Nanobody variants against F(420)H(2) dehydrogenase subunit O

The target is F(420)H(2) dehydrogenase subunit O from Methanosarcinaceae.

Target sequence: MADCDLCSVSIPTVVPVRVFVPRFENSYPEGIWKGLCEPCLKAAKETADRFATSSSCGTAGKCDLCGTIAQLQPVQISRPSFSKGQEEDTVMLCKKCLAAVQEADKNWQKEKEQEQHEHH

Starting nanobody binder, numbered sequentially: QVQLVESGGGVVQTGDSLMLSCTVSGHTLPINYMGWFRQTPRKQREFVAAIIIDDGEKIYGNSVKGRFTVSRDNAKNMVYLRMNSLKPEDTAVYFCAVDLLAGPGSPPGDDLEYWGQGTQVTVSS

Computed backbone of the complex, before any changes:
């Protein structure tokens, strides 16, 4: 079981996302692996795609994925709710983490296609 | 042991100015950023302002940009927050925070962010 790094849901498998964390630049220059559930990955990717076509500056703060202080974009996610299963929340992601999610989505879709590929 | 000591909070009137200060001591690793956050009882913690030590960039929350100024004194490891044109909405507990750079061999999950105890700022009408 692994926890999603955005919504905290516990699931058997998370999608790997390589995140650049400035605090660890010297010890982990290749990045640090985070994990997202597919719903959070989709929500962040949709936000990343909208940001690529927008000049919005966002809101300054601490990124909910890498912890850096930067301009952030809001991402709407669903969290497990004790009373009724699900509730909506907003997390704030920086430009670099949104790009990391786009790359993670490409890799995840390619991996799923390869698993389905057969030679007869 | 990393310690942060805030000072300068108090009760002021709308339109007043106030300066908060924070001294950081006991760290053995370089500082990544120094900054300020604030908390009210009904809201999640809000980012106020920070200085990125590497390049000296100052970053401000949207609600305080143009009214607040963050600055530092490298010789004393101090960070300041000058708050001008204060409004009742600025009433909060203000926390100083510092983030340190990880050393060689640090686990990738290390939390190197440290917080002060907070200082109350109350802005009256």
């Amino acid at each position: 079981m692994a926890d999603c790094d955005l919504c905290s849901v516990s699931i058997p498998t998370v999608v790997p996302v390589r995140v650049f964390v400035p605090r660890f630049e010297n010890s982990y220059p290749e990045g640090i692996w985070k994990g997202l559930c597919e719903p959070c990955l989709k929500a962040a990717k949709e936000t990343a795609d909208r940001f690529a076509t927008s000049s919005s500056c966002g809101t300054a703060g601490k990124c909910d994925l890498c912890g850096t202080i930067a301009q952030l974009q809001p991402v709407q996610i669903s969290r497990p709710s004790f009373s009724k299963g699900q509730e909506e929340d907003t997390v704030m992601l920086c430009k670099k983490c949104l790009a990391a999610v786009q790359e993670a989505d490409k890799n995840w879709q390619k991996e799923k296609e390869q698993e389905q590929h057969e030679h007869h | 042991q990393v310690q942060l000591v805030e000072s300068g909070g108090g009760v002021v009137q709308t339109g007043d100015s106030l300066m908060l200060s924070c001294t950081v001591s006991g760290h053995t690793l370089p500082i990544n950023y120094m900054g300020w956050f604030r908390q009210t009882p009904r809201k999640q913690r809000e980012f106020v302002a920070a200085i990125i030590i590497d390049d000296g960039e100052k970053i401000y929350g949207n609600s305080v940009k143009g009214r607040f100024t963050v600055s530092r004194d490298n010789a004393k490891n101090m960070v300041y927050l000058r708050m001008n044109s204060l409004k009742p909405e600025d009433t909060a507990v203000y926390f100083c925070a510092v983030d340190l750079l990880a050393g060689p061999g640090s686990p990738p999950g290390d939390d190197l962010e440290y917080w002060g105890q907070g200082t109350q700022v109350t802005v009256s009408s």

Every structure and effect on binding here is a computed estimate, and none has been measured.

Problem: Is the L100S, G109M variant predicted to weaken or strengthen association with the target?

Solution: It weakens it greatly in the prediction. In the starting design, our baseline, CDR3 residues Leu100 and Gly109 only graze target Arg23 and Phe24, respectively. The variant has no reliable pose, which such faint contacts do not explain.

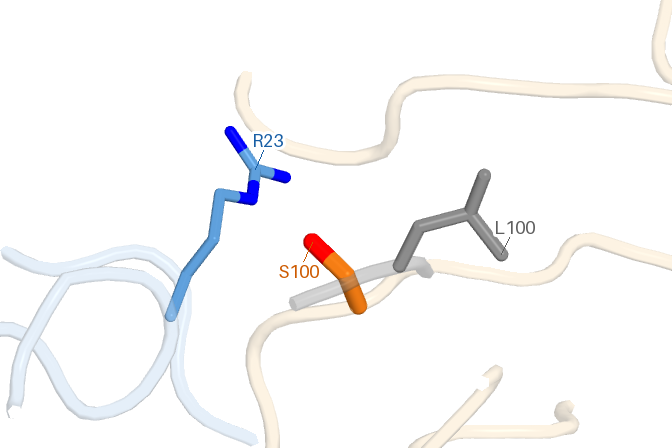
L100S near target Arg23, overlaid on the baseline pose, with the old side chain gray, the new one orange and target residues blue. Each close-up shows one of several predicted models, with close polar atoms joined by dashes; only those that persist from model to model count as bonds in the text.

Problem: Is the Y33I, P107E variant expected to outperform the baseline at binding?

Solution: No, it is expected to underperform. In CDR1, Ile33 rests against target Ile69 as Tyr33 did, and in CDR3, Glu107 skims target Phe24 and Tyr28 like Pro107. However, the backbone hydrogen bonds from binder Ser106 to target Tyr28 and binder Asp110 to target Arg23 disappear, along with Asp110's packing on Phe24. The cost may lie in a disturbed CDR3.

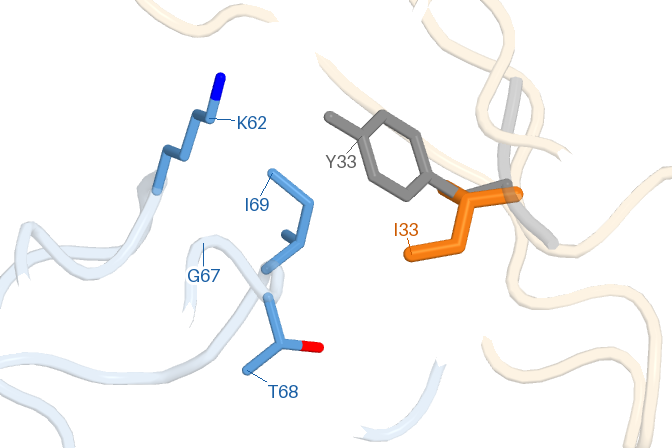
Y33I with target Lys62, Gly67, Thr68 and Ile69.

Problem: Where does the P107S, L112E variant land relative to the baseline in predicted binding?

Solution: Below it. Ser107 stays as peripheral as the proline, but CDR3 Glu112 hardly reaches target Arg23, against which Leu112 packed. Binder Ser106 also loses its bond to target Tyr28, and binder Asp110 its packing on target Phe24. Arginine has a hydrocarbon stem as well as a charged tip, and leucine may suit that stem better than glutamate does.

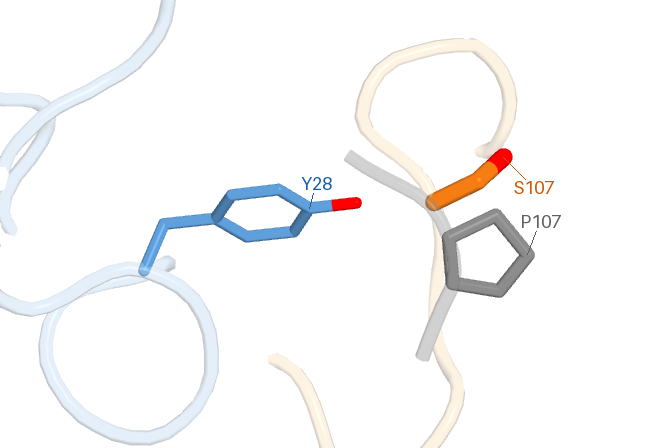
P107S beside target Tyr28.

Problem: Predict the direction in which P107S with D110V shifts affinity.

Solution: Upward; affinity likely rises, and this variant becomes the baseline. Ser107 remains marginal, while Val110 keeps the aspartate's backbone hydrogen bond to target Arg23 and its packing on target Phe24. A nonpolar side chain plausibly suits that aromatic ring better than a carboxylate. P107S appears here and in the previous variant, which points to its partners as the difference, though neither is tested alone.

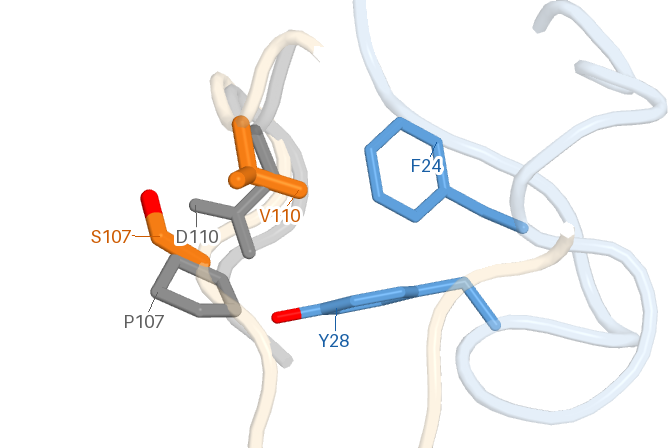
D110V and P107S with target Phe24 and Tyr28.

Problem: Does the A102V, L112G variant weaken or strengthen the modelled association?

Solution: It weakens it sharply. CDR3 Val102 preserves alanine's backbone-to-backbone bond with target Arg23 and its packing on Phe24, but Gly112 has no side chain to lay against Arg23. Binder Pro108 gains contact with target Phe24, while binder Val110 loses its hold on Arg23 and Phe24, and binder Leu101 leaves target Glu25. Removing the leucine or enlarging the alanine may shift the loop.

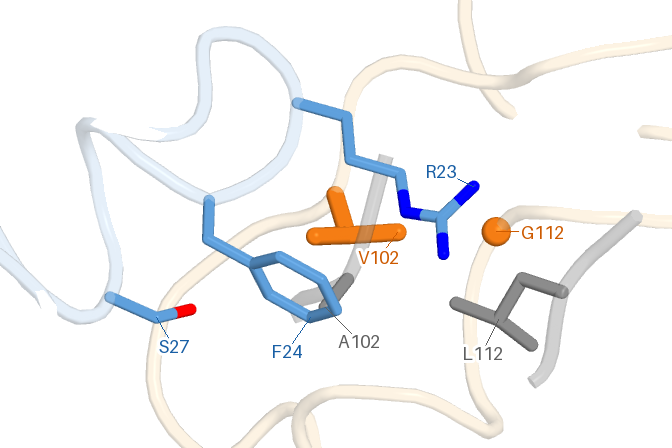
A102V and L112G with target Arg23, Phe24 and Ser27.

Problem: Is the A50Q, S107Y variant predicted to bind better than the baseline?

Solution: No, it falls far behind, with no dependable pose. In the baseline, CDR2 Ala50 sits against target Ile69, and Ser107 brushes target Phe24 and Tyr28. Both replacements add bulk, and a long polar glutamine might fit poorly against isoleucine, but their effects cannot be separated.

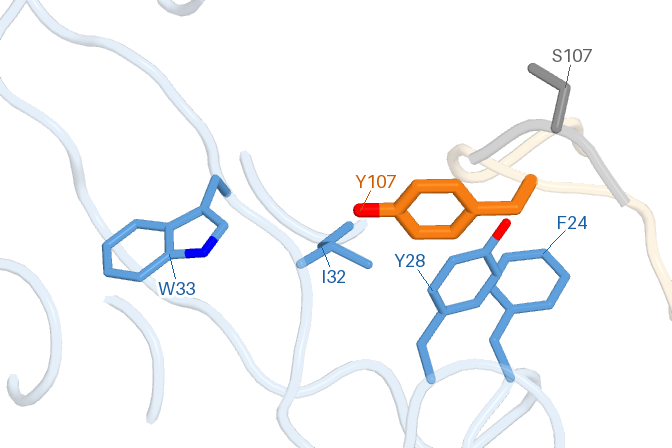
S107Y with target Phe24, Tyr28, Ile32 and Trp33.

Problem: Where does the I52F, L100W, L112G variant fall against the baseline in expected binding?

Solution: Far below it. The baseline sets CDR2 Ile52 against target Ile69, with Leu112 on target Arg23 and Leu100 just grazing it. The variant cannot be placed with confidence. Crowding by the new rings and loss of the Leu112 side chain are both possible causes.

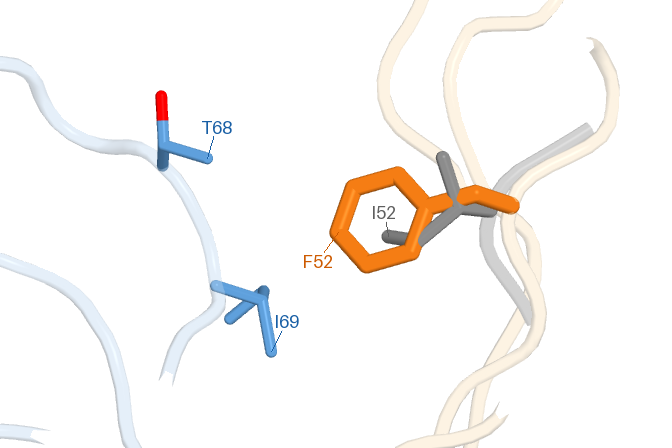
I52F with target Thr68 and Ile69.

Problem: Predict which way A102V, V110S and L112F together move affinity.

Solution: Downward; affinity likely drops steeply. In the baseline, Ala102 and Val110 bond through their backbones to target Arg23 and pack against Phe24, while Leu112 leans on Arg23. No trustworthy pose emerges for the variant. Serine offers less nonpolar surface, and the other replacements need more room, so the fit around this target loop may be spoiled.

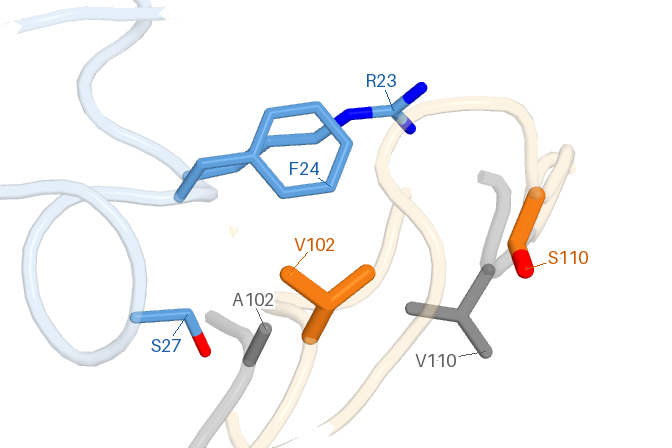
A102V and V110S with target Arg23, Phe24 and Ser27.

Problem: Should the S107N, P108G variant weaken or strengthen the predicted association?

Solution: It weakens it severely, leaving the pose uncertain. Baseline Ser107 contributes little contact, but CDR3 Pro108 nestles against target Tyr28 and Ile32. Glycine removes both the ring's packing surface and its restraint on the backbone, a plausible cause, although S107N may contribute.

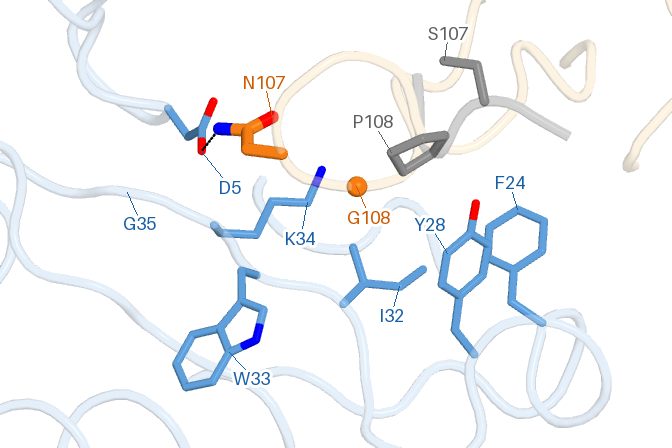
P108G and S107N with nearby target residues including Phe24, Tyr28, Ile32 and Trp33.

Problem: Does the L101I, L112Q variant outperform the baseline in computed binding?

Solution: No, it underperforms by a wide margin. Leu101 packs against target Arg23 and Glu25, whereas Ile101 only skims Arg23. Gln112 makes no lasting contact in place of leucine's packing on Arg23. Binder Ser106 loses its bond to target Tyr28, and binder Val110 lets go of target Arg23 and Phe24. Isoleucine branches nearer the backbone than leucine, so shape may matter here as well as hydrophobicity.

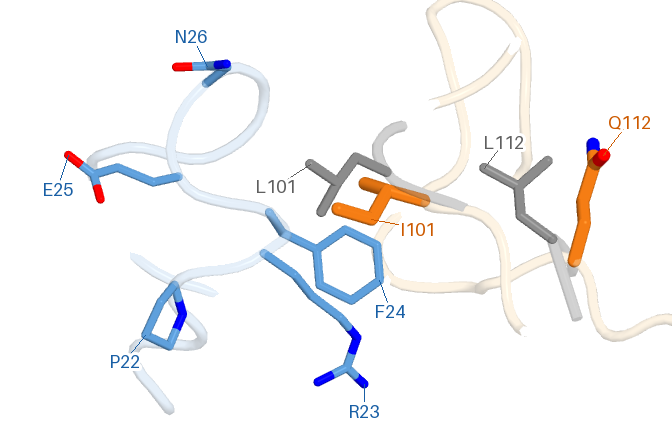
L101I and L112Q with target Pro22 through Asn26.

Problem: Where is the I59G, S106R, L112Q variant predicted to land relative to the baseline?

Solution: Far below it, without a credible pose. The replacements strip away the CDR2 Ile59 side chain that meets target Ile69, put a long cation where Ser106 bonds through its backbone to target Tyr28, and remove the leucine lying on target Arg23. Any of these could be responsible.

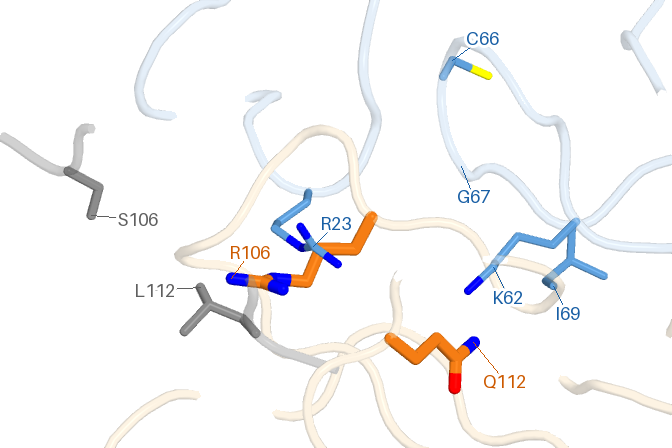
S106R and L112Q overlaid on the baseline pose, with target residues including Arg23, Lys62 and Ile69.

Problem: Predict how S107E with E113A shifts affinity.

Solution: Downward; a large drop is likely. CDR3 Glu113 packs against target Lys62 and forms a salt bridge with it, while Ala113 only brushes Lys62 and Arg23. Glu107 grazes target Phe24 but, unlike Ser107, misses Tyr28. Binder Gly103 gains a backbone hydrogen bond to target Ser27, apparently too little to compensate. The lost charge pair is the most evident explanation, though it is not isolated.

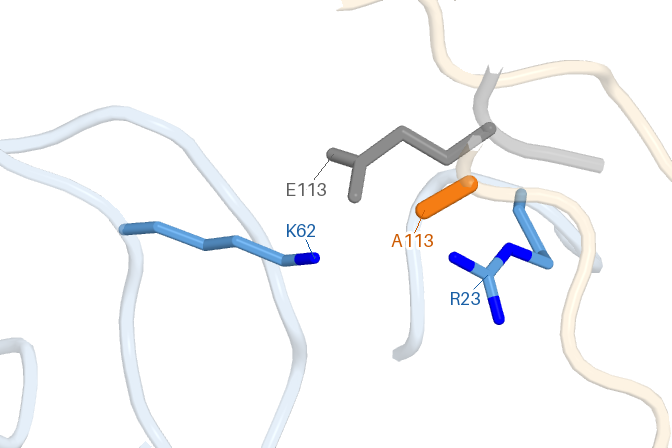
E113A with target Arg23 and Lys62.

Problem: Is the I59F, G103P variant expected to weaken or strengthen association?

Solution: It is expected to strengthen it, and both replacements join the baseline. Ile59 packs only on target Ile69, whereas the broader Phe59 also covers Ala60 and Ala70, a nonpolar strand surface well suited to a ring. CDR3 Pro103 skims target Ser27 as glycine did, but may stiffen the loop. Binder framework residue Asn62 adds packing and a backbone hydrogen bond to target Thr59, and binder Ala102 gains packing on target Arg23.

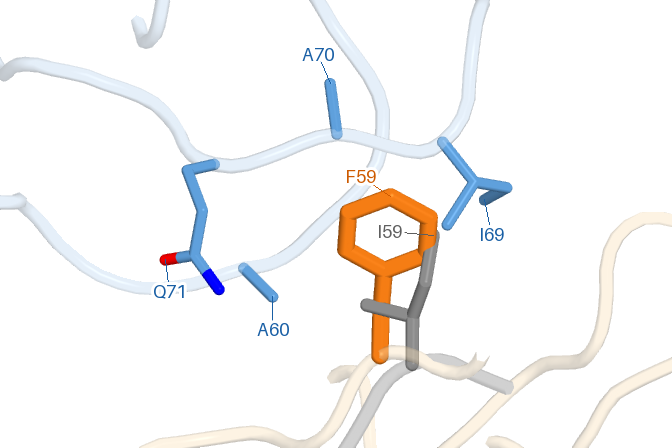
I59F with target Ala60, Ile69, Ala70 and Gln71.

Problem: Does the F59I, D99E variant beat the baseline in predicted binding?

Solution: No, it underperforms. Ile59 retains target Ile69 and Ala70 but gives up Ala60. CDR3 Glu99 keeps aspartate's salt bridge with target Arg23 and adds packing there, and binder Asn32 gains packing there too. Meanwhile, binder Ala50 leaves target Ile69, binder Asn62 loses its backbone bond to target Thr59, and binder Ala102 stops packing on Arg23. This partial undoing of the previous gains supports a role for Phe59, although D99E clouds the comparison.

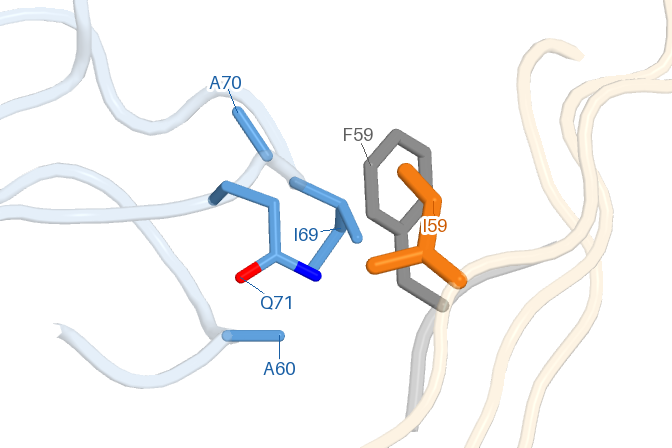
F59I with target Ala60, Ile69, Ala70 and Gln71.

Problem: Where does the N32Q, K58T, G109N variant stand against the baseline in modelled binding?

Solution: Above it, so all three replacements are kept. CDR1 Gln32 packs on target Pro22 as asparagine did. CDR2 position 58 makes no lasting contact as lysine or threonine, and Asn109 grazes target Phe24 like glycine. Binder Asp99 gains packing on target Arg23, but the contacts otherwise leave the improvement unexplained.

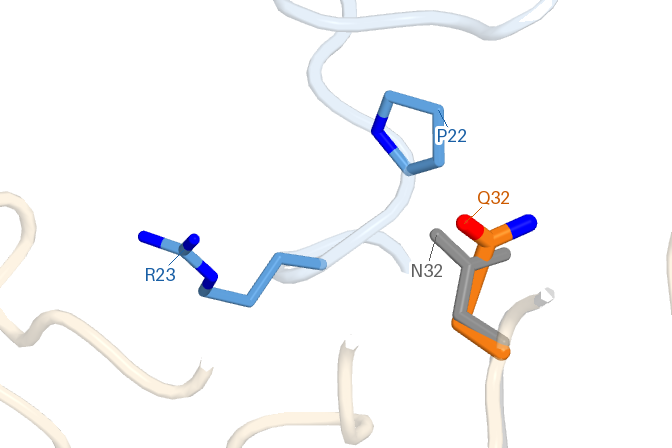
N32Q with target Pro22 and Arg23.

This variant is the best overall, with a confidently modelled interface and much better predicted binding than the start. It carries N32Q, K58T, I59F, G103P, P107S, G109N and D110V.

Final sequence: QVQLVESGGGVVQTGDSLMLSCTVSGHTLPIQYMGWFRQTPRKQREFVAAIIIDDGETFYGNSVKGRFTVSRDNAKNMVYLRMNSLKPEDTAVYFCAVDLLAPPGSSPNVDLEYWGQGTQVTVSS

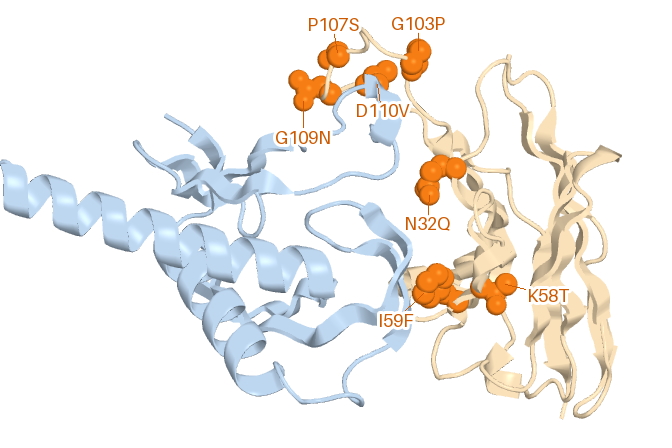
The final complex, with the target pale blue, the binder pale orange and changed side chains as orange spheres.

Around target Arg23 and Phe24, the predictions favor a close-fitting CDR3. Binder Asp99 and Asp111 pair with the arginine's charge, Leu101 and Leu112 supply nonpolar packing, and small Ala102 and hydrophobic Val110 bond to it through their backbones while meeting Phe24. Nearby, target Tyr28 takes a backbone bond from binder Ser106 and packing from Pro108.

On the target's strands, the predictions favor nonpolar cover for Ile69 from binder Tyr33, Phe47, Ala50, Ile52 and Phe59, with the Phe59 ring extending to target Ala60 and Ala70. Polar partners complete the site: binder Asn62 for target Gly58 and Thr59, and acidic binder Glu113 for target Lys62.

The predictions disfavor variants that replace binder Leu112, remove the Pro108 ring or the Glu113 charge, alter Leu100 or Leu101, or enlarge positions 50, 52 or 102. Because the replacements always come in combination, these cautions apply more firmly to the combinations than to any single residue.